The target is an FeS cluster biogenesis domain-containing protein from Paenibacillus, possibly one domain of it, and the binder is a nanobody.

Target sequence: MKLSVDKHAAELYIREMGLAAGDALRIFVRLGGCGSVQPGLSLGIMKEVPRDPGIEQVVEGVRFYMEKDNLWYLDNRDLYVRYDGSEDDVYFDVQ

Starting nanobody: EVQLVESGGGLVQPGGSLRLSCAASGGISDDLTLGWFRQAPGKEREFVAAIRLSDGTTAYADSVKGRFTISADNSKNTAYLQMNSLKPEDTAVYYCAKMPERRPYDWGQGTLVTVSS

In silico complex, binder last:
């Protein structure tokens, strides 16, 4: 179970959220939302200092991570933060 | 601080039903989300169901969808898990959890459900 963040996706977050090197982005499970890994659940992302990270990756100087108590969502699969160049957009993919 | 008290576990035959309760007390916010997880011996804790008390939004694991129903009584800050058509595979310790977005989860002590002939 790993976290893999596309470089272009990281660049989009840095630009859109005004991030600096050393900043951290938490990927978290929320109730509700559109079609994703499980109906009725989705992933969000926010700037937040880590507490008890379970998986993480530093990309372009920014720490992307998911807290241990949220890892159940992945069901021992990998989380990818992908970039869609045709839409200049990011999306979460669990494989 | 929030305290969670589970109840309703027990021994039941396959095809039977049980209803679990999780009462939340202490400092409770408008965005209270309660969930049920389960852990069978030698396995990792897995998600079962969750409900957001403010608007009734629910989610279910595929393995229980159609058999289990989560509901809430906001006046009692209590979530209920109605478990129908129980199978031996449902045997586990069931944990209630408070699932805030911006804080660590709080966990109950668990209640044992055994589905066996």
């Amino acid at each position: 179970m790993k976290l893999s963040v596309d470089k272009h996706a990281a660049e989009l977050y840095i630009r859109e959220m005004g991030l600096a090197a050393g900043d951290a982005l938490r990927i978290f499970v929320r109730l509700g939302g559109c079609g994703s890994v499980q109906p009725g659940l989705s992933l969000g992302i926010m700037k937040e200092v880590p507490r008890d990270p379970g998986i993480e990756q530093v990309v372009e100087g920014v720490r992307f991570y998911m807290e241990k108590d949220n890892l159940w969502y992945l069901d021992n699969r990998d989380l990818y933060v992908r970039y869609d160049g045709s839409e200049d957009d990011v999306y979460f993919d669990v494989q | 601080e929030v305290q969670l008290v589970e109840s309703g576990g027990g021994l039941v035959q396959p095809g039977g039903s049980l209803r679990l309760s999780c009462a939340a007390s202490g400092g409770i916010s408008d965005d209270l989300t309660l969930g049920w997880f389960r852990q069978a011996p030698g396995k990792e804790r897995e998600f079962v169901a969750a409900i957001r008390l403010s608007d009734g939004t629910t989610a279910y694991a595929d393995s229980v969808k159609g058999r289990f129903t989560i509901s809430a009584d906001n006046s009692k800050n209590t979530a209920y898990l109605q478990m129908n058509s129980l199978k031996p595979e449902d045997t586990a310790v069931y944990y209630c959890a408070k699932m805030p977005e911006r804080r660590p989860y709080d966990w109950g002590q668990g209640t044992l459900v055994t589905v066996s002939s």

Every structure and outcome described here is a model's prediction, and none comes from experiment. Numbering is sequential along each chain, not by an antibody scheme.

The site includes the target's strand residues Arg26, Phe28, Leu31, Leu41 and Met46, loop residues Gly40, Glu48 and Arg51, and helical Asp69, Asn70 and Trp72. At the start, the nanobody's CDR2 lies against Leu31, Gly40 and Leu41, its framework Phe37 and Phe47 meet Trp72, and CDR3 reaches Arg26, Met46, Arg51, Asp69 and Trp72. Each variant is compared with its parent, the best design up to that point. All mutations are in the nanobody.

## Variant 1: E101R

Glu101 in CDR3 hydrogen-bonds through its backbone to the target's Arg26. With arginine here, the design ranks far lower, and the model cannot place it reliably. The target's Arg26 and Arg30 are both nearby, so charge repulsion is a likely cause.

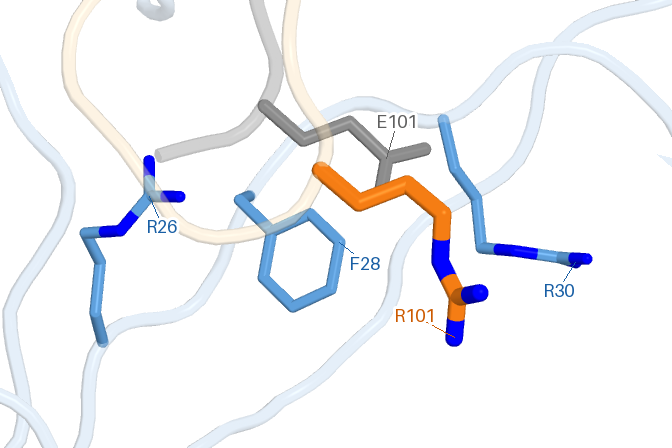
E101R beside the target's Arg26, Phe28 and Arg30, with the old side chain gray, the new one orange and target residues blue. Only one of the repeated predictions is pictured each time, with dashes for its possible hydrogen bonds; the text follows the consensus of the predictions, so the two can differ.

## Variant 2: T33A

Thr33 in CDR1 only grazes the target's Leu31. The alanine variant ranks lower. Ala33 still grazes Leu31, but the nanobody's Tyr105 loses its hydrogen bond to the target's Trp72. A smaller residue may give the neighbouring loops less support.

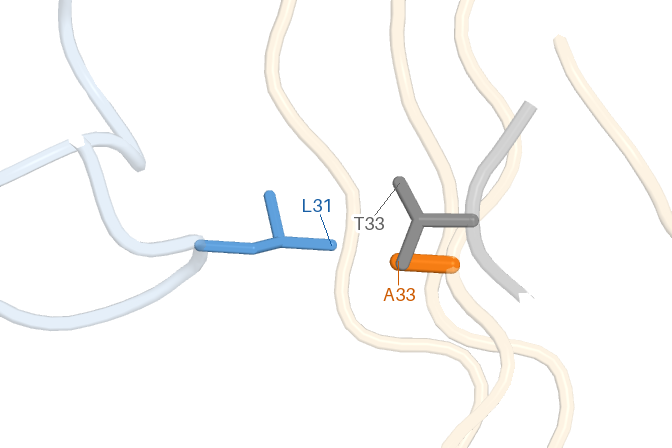
T33A next to the target's Leu31.

## Variant 3: R103G

Arg103 in CDR3 makes marginal contact with the target's Arg51. Glycine ranks higher, and this variant becomes the parent. Gly103 sits lightly against the target's Arg26, Arg51 and Asp69, while the nanobody's Tyr105 gains a hydrogen bond to Asn70. Removing a bulky positive side chain near two target arginines probably lets the loop settle.

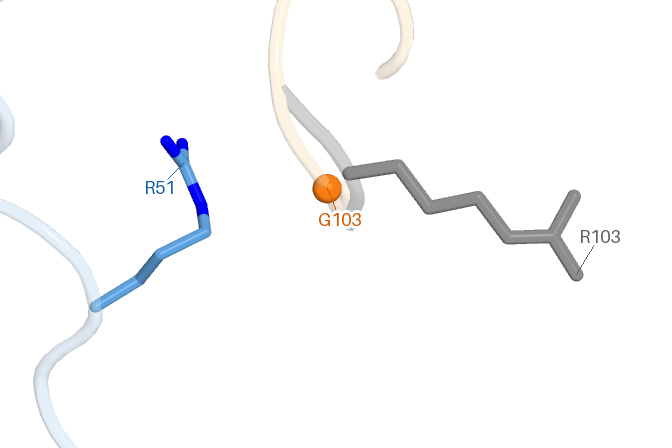
R103G with the target's Arg51.

## Variant 4: R102K

In the parent, CDR3's Arg102 rests on the target's Met46 and forms a salt bridge with Glu48. Lysine ranks about the same and is not kept. It only brushes Arg26 and Glu48, and the bond from Tyr105 to the target's Asn70 disappears, suggesting that these lost contacts contribute little.

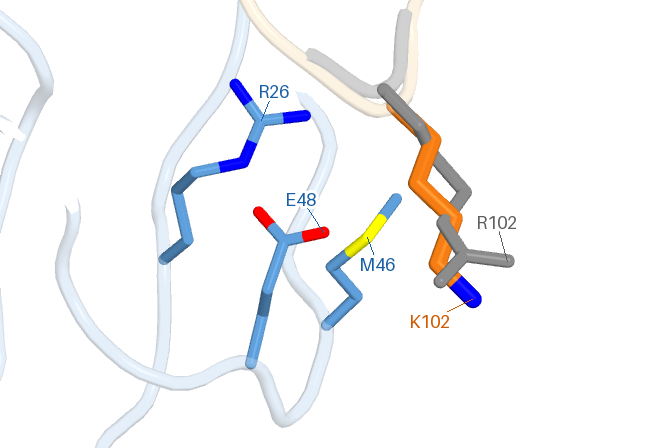
R102K among the target's Arg26, Met46 and Glu48.

## Variant 5: A59Y/M99W

Ala59 in CDR2 sits against the target's Gly40 and Leu41, and Met99 in CDR3 against Trp72. The pair ranks far lower, with no dependable binding pose. Both mutations add large rings where the surfaces already meet, so crowding is plausible, though either could be responsible.

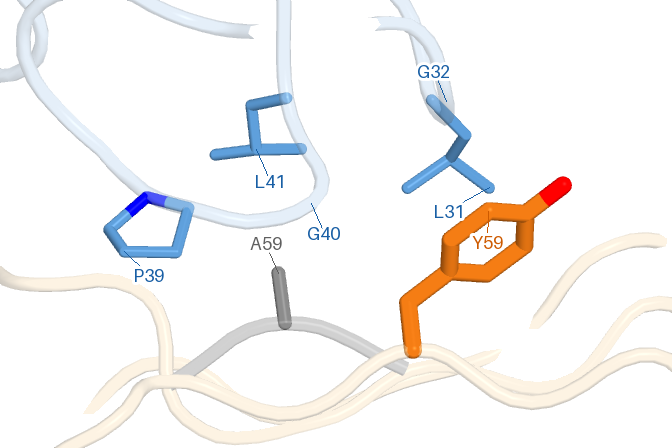
A59Y facing the target's Leu31, Gly32, Pro39, Gly40 and Leu41.

## Variant 6: T33A/G103E

Thr33 lightly touches the target's Leu31, and Gly103 skims Arg26, Arg51 and Asp69. This combination ranks lower. Ala33 now packs against Leu31, while Glu103 retains only a faint contact with Arg51 and forms no salt bridge. T33A already lowered the rank alone, so the glutamate's own effect is unclear.

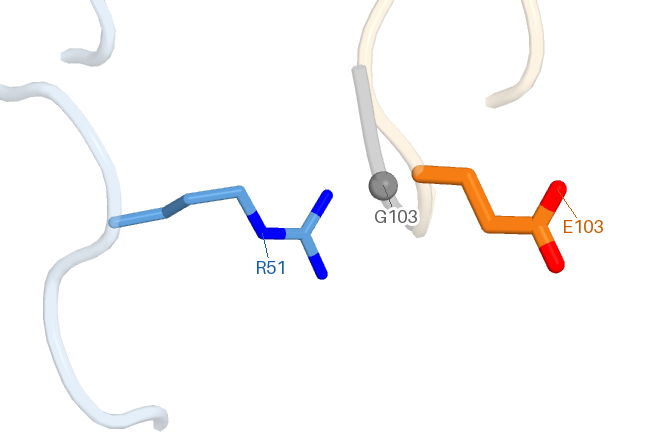
G103E near the target's Arg51.

## Variant 7: D30S

Asp30 in CDR1 has no consistent contact with the target. Serine leaves the ranking essentially unchanged, so the parent stays. Ser30 makes no lasting contact either, as fits a position outside the interface. The nanobody's Gly103 gains a backbone hydrogen bond to the target's Arg51, without evident benefit.

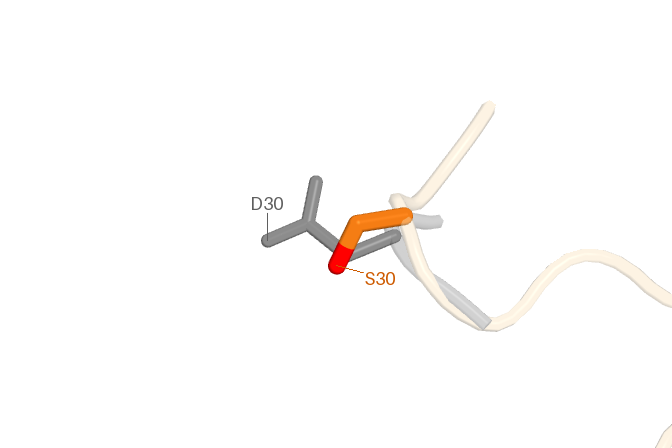
D30S, with no target residue close enough to draw.

## Variant 8: T33I/T58I

Thr33 is at the edge of the target's Leu31, and CDR2's Thr58 just reaches Leu31 and Gly40. The double mutant ranks higher, and both isoleucines are carried forward. Ile33 packs against Leu31, whereas Ile58 remains peripheral. Better hydrophobic cover for the leucine is a reasonable explanation, but neither mutation is tested alone.

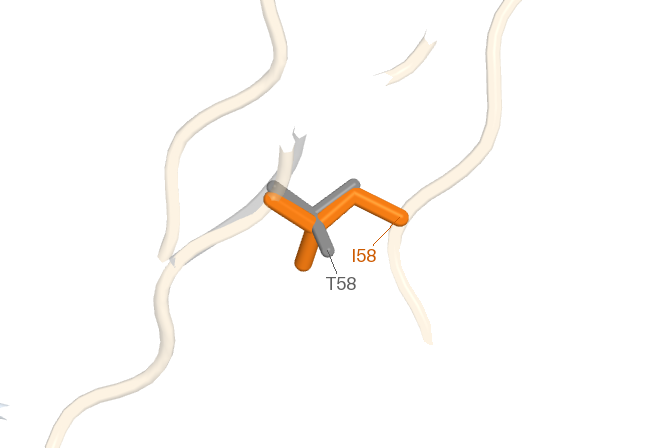
T58I, with no target residue near enough to be shown.

## Variant 9: R52I

Arg52 in CDR2 hydrogen-bonds to the backbone of the target's Leu31. Isoleucine ranks far lower. It packs against Leu31, but the hydrogen bond is gone, and the nanobody also loses the contacts of Thr57 with Leu31 and Ala59 with Gly40. The arginine seems to hold CDR2 in position in a way that hydrophobic contact cannot.

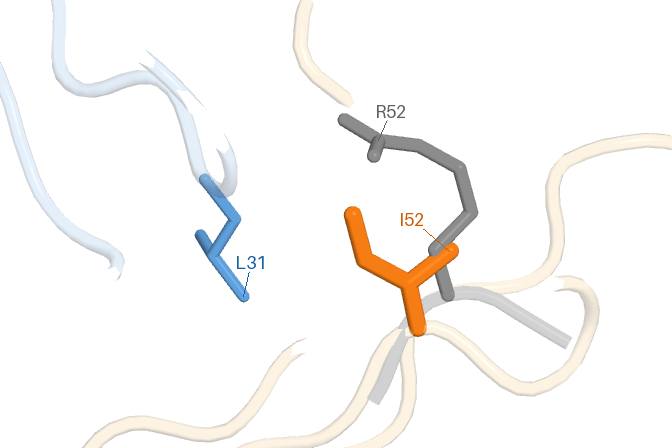
R52I beside the target's Leu31.

## Variant 10: R52Y/G103V

Arg52 supplies that bond to the target's Leu31 backbone, while Gly103 lightly contacts Arg51 and Asp69. Replacing both gives a design that ranks far lower and has no convincing docked arrangement. Losing the arginine could be enough, given R52I, but a branched valine may also strain CDR3.

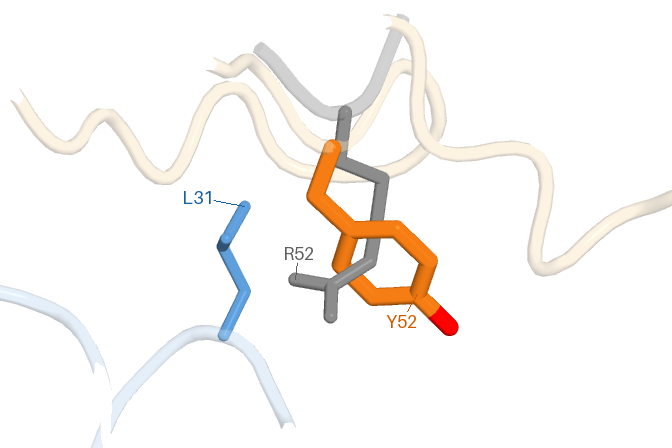
R52Y against the target's Leu31.

## Variant 11: E101Y

In this parent, Glu101 has its backbone bond to the target's Arg26 and also leans on Phe28. The tyrosine variant ranks lower. It keeps both contacts and adds packing against Arg30, so the contacts alone do not explain the drop. Together with E101R, it suggests that negative charge suits this arginine-rich patch.

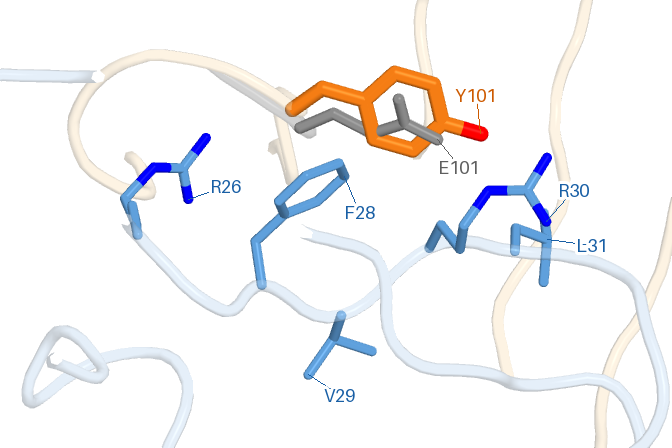
E101Y alongside the target's Arg26, Phe28, Val29, Arg30 and Leu31.

## Variant 12: I58H/E101Y

Ile58 is on the fringe of the target's Leu31 and Gly40, and Glu101 contacts Arg26 and Phe28. The result ranks lower than the parent. His58 stays peripheral, and Tyr101 keeps the Arg26 bond but not the Phe28 packing. Elsewhere, Gly103 gains a backbone bond to the target's Arg51, and Arg102 leaves Met46. E101Y could account for the drop, so little can be concluded about histidine.

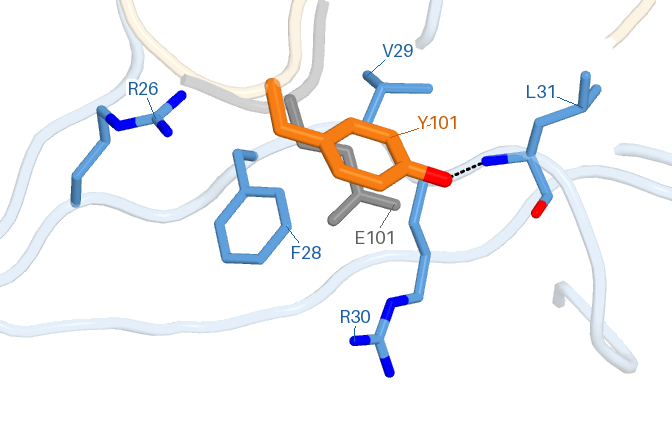
E101Y in the double mutant, with the target's Arg26, Phe28, Val29, Arg30 and Leu31.

## Variant 13: T57S/Y105P

Thr57 in CDR2 packs against the target's Leu31. Tyr105 in CDR3 lies on Asp69, bonds to it through the backbone, and hydrogen-bonds to Asn70 and Trp72. This variant ranks far lower, and its placement on the target is uncertain. Proline removes the ring, hydroxyl and backbone NH together, making it the likelier cause, although serine's lost methyl group may contribute.

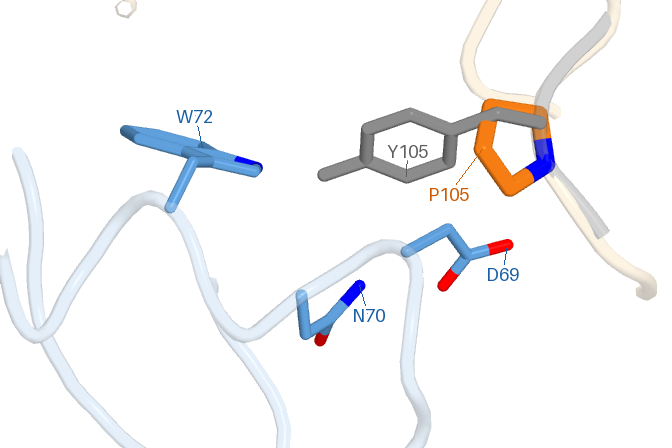
Y105P laid onto the parent's pose, near the target's Asp69, Asn70 and Trp72.

## Variant 14: Y105F

This mutation removes only the hydroxyl from Tyr105, which contacts the target's Asp69, Asn70 and Trp72. The design ranks far lower. Phe105 preserves the packing and backbone bond with Asp69 but loses the hydrogen bonds to Asn70 and Trp72. That points to the hydroxyl as a major part of the predicted binding.

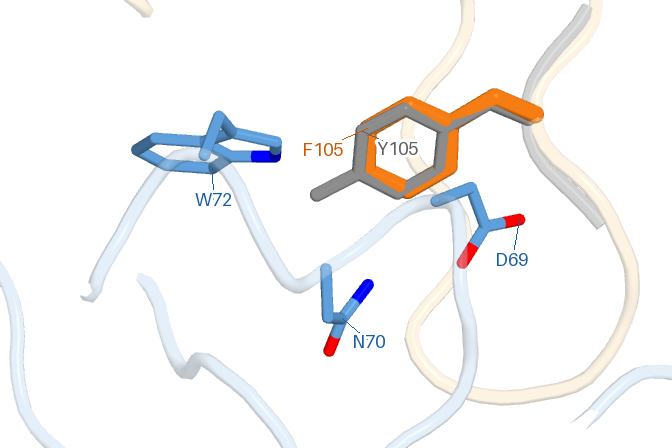
Y105F with the target's Asp69, Asn70 and Trp72.

## Variant 15: R102E

Arg102's main contact in this parent is the target's Met46. Reversing its charge makes no real difference to the rank, and arginine is retained. Glu102 also lies on Met46, while Tyr105 loses its bond to the target's Asn70. As with lysine, charge at 102 appears to matter little, even with the target's Glu48 close by.

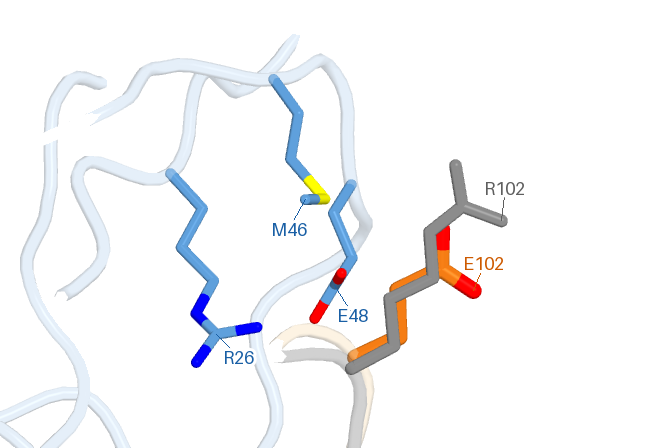
R102E near the target's Arg26, Met46 and Glu48.

## Variant 16: P104Q

Pro104 in CDR3 rests against the target's Arg51. With glutamine the design ranks higher and becomes the parent. Gln104 keeps that packing, and neighbouring Gly103 gains backbone hydrogen bonds to the target's Arg26 and Glu48, although the Tyr105 bond to Asn70 goes. Releasing proline's backbone constraint probably lets the loop fit more closely.

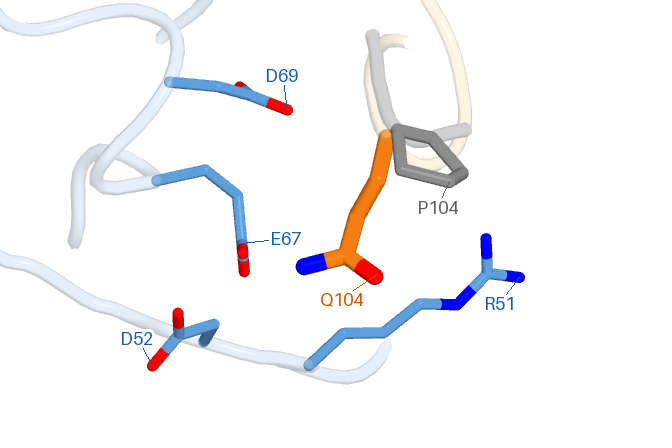
P104Q among the target's Arg51, Asp52, Glu67 and Asp69.

## Variant 17: A59M

Ala59 fits against the target's Gly40 and Leu41. Methionine ranks far lower. Met59 contacts Leu31 and Leu41 instead, and Glu101 picks up the target's Arg30, but the nanobody's Phe47 comes off Leu41 and its Ala50 off Leu31. The longer side chain apparently wedges a snug interface apart, which would also fit A59Y/M99W.

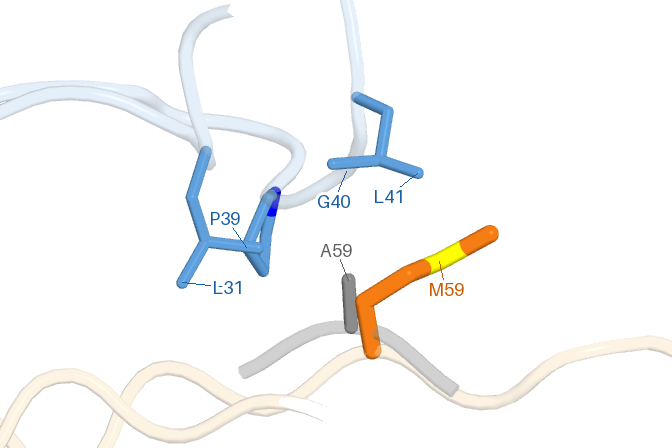
A59M facing the target's Leu31, Pro39, Gly40 and Leu41.

## Variant 18: G103W

Gly103 now makes backbone hydrogen bonds to the target's Arg26 and Glu48. The tryptophan variant ranks lower and is set aside. Trp103 packs against Arg51 but loses both bonds. As with the original arginine, a large side chain probably obstructs the close backbone approach that glycine permits.

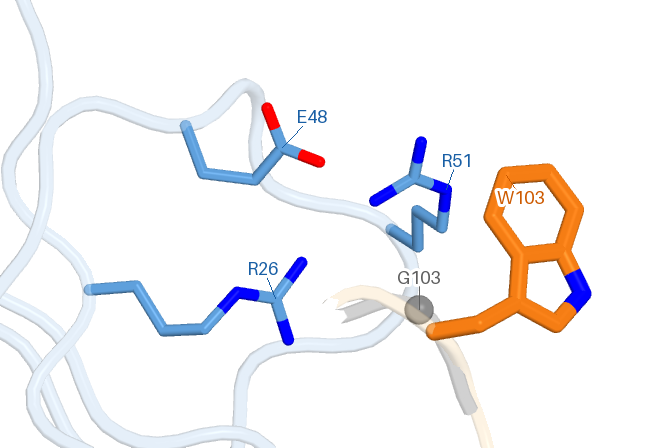
G103W with the target's Arg26, Glu48 and Arg51.

## The final design

The best design overall is variant 16, which carries T33I/T58I/R103G/P104Q. It ranks far higher than the starting nanobody, and its interface is predicted with confidence.

Final sequence: EVQLVESGGGLVQPGGSLRLSCAASGGISDDLILGWFRQAPGKEREFVAAIRLSDGTIAYADSVKGRFTISADNSKNTAYLQMNSLKPEDTAVYYCAKMPERGQYDWGQGTLVTVSS

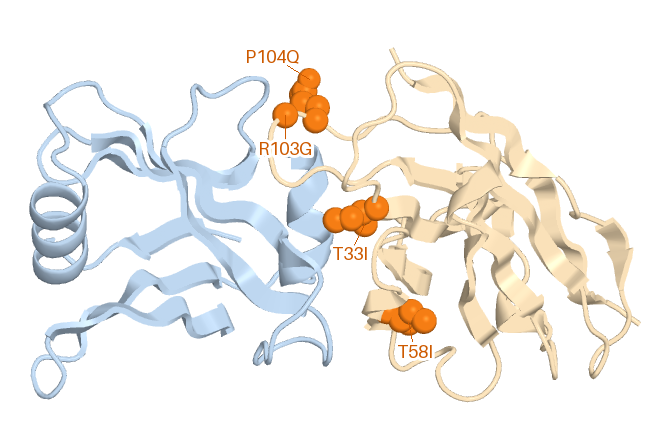
The final complex, with the target pale blue, the nanobody pale orange and the side chains that differ from the start as orange spheres.

Around the target's Leu31, Gly40 and Leu41, the predictions favor close, compact packing from the nanobody's Ile33, Phe47, Ala50, Thr57 and Ala59, with Arg52 bonding to the Leu31 backbone. Position 59 needs to stay small. Isoleucines at 33 and 58 are favored as a pair.

At the target's Asp69 and Trp72, they favor tyrosine at nanobody position 105. Its bond to Trp72 looks more important than the one to Asn70, which is lost in several variants without penalty. The nanobody's Phe37, Phe47 and Met99 also cover Trp72, though none is tested individually.

Near the target's Arg26, Glu48 and Arg51, they favor an acidic residue at 101, glycine at 103 and glutamine over proline at 104, leaving the CDR3 backbone free to hydrogen-bond. Position 102 tolerates either charge, and position 30 accepts serine.

The changes they disfavor are removing Arg52 or the Tyr105 hydroxyl, shrinking 33 to alanine, adding bulk at 59 or 103, and putting a positive or aromatic side chain at 101.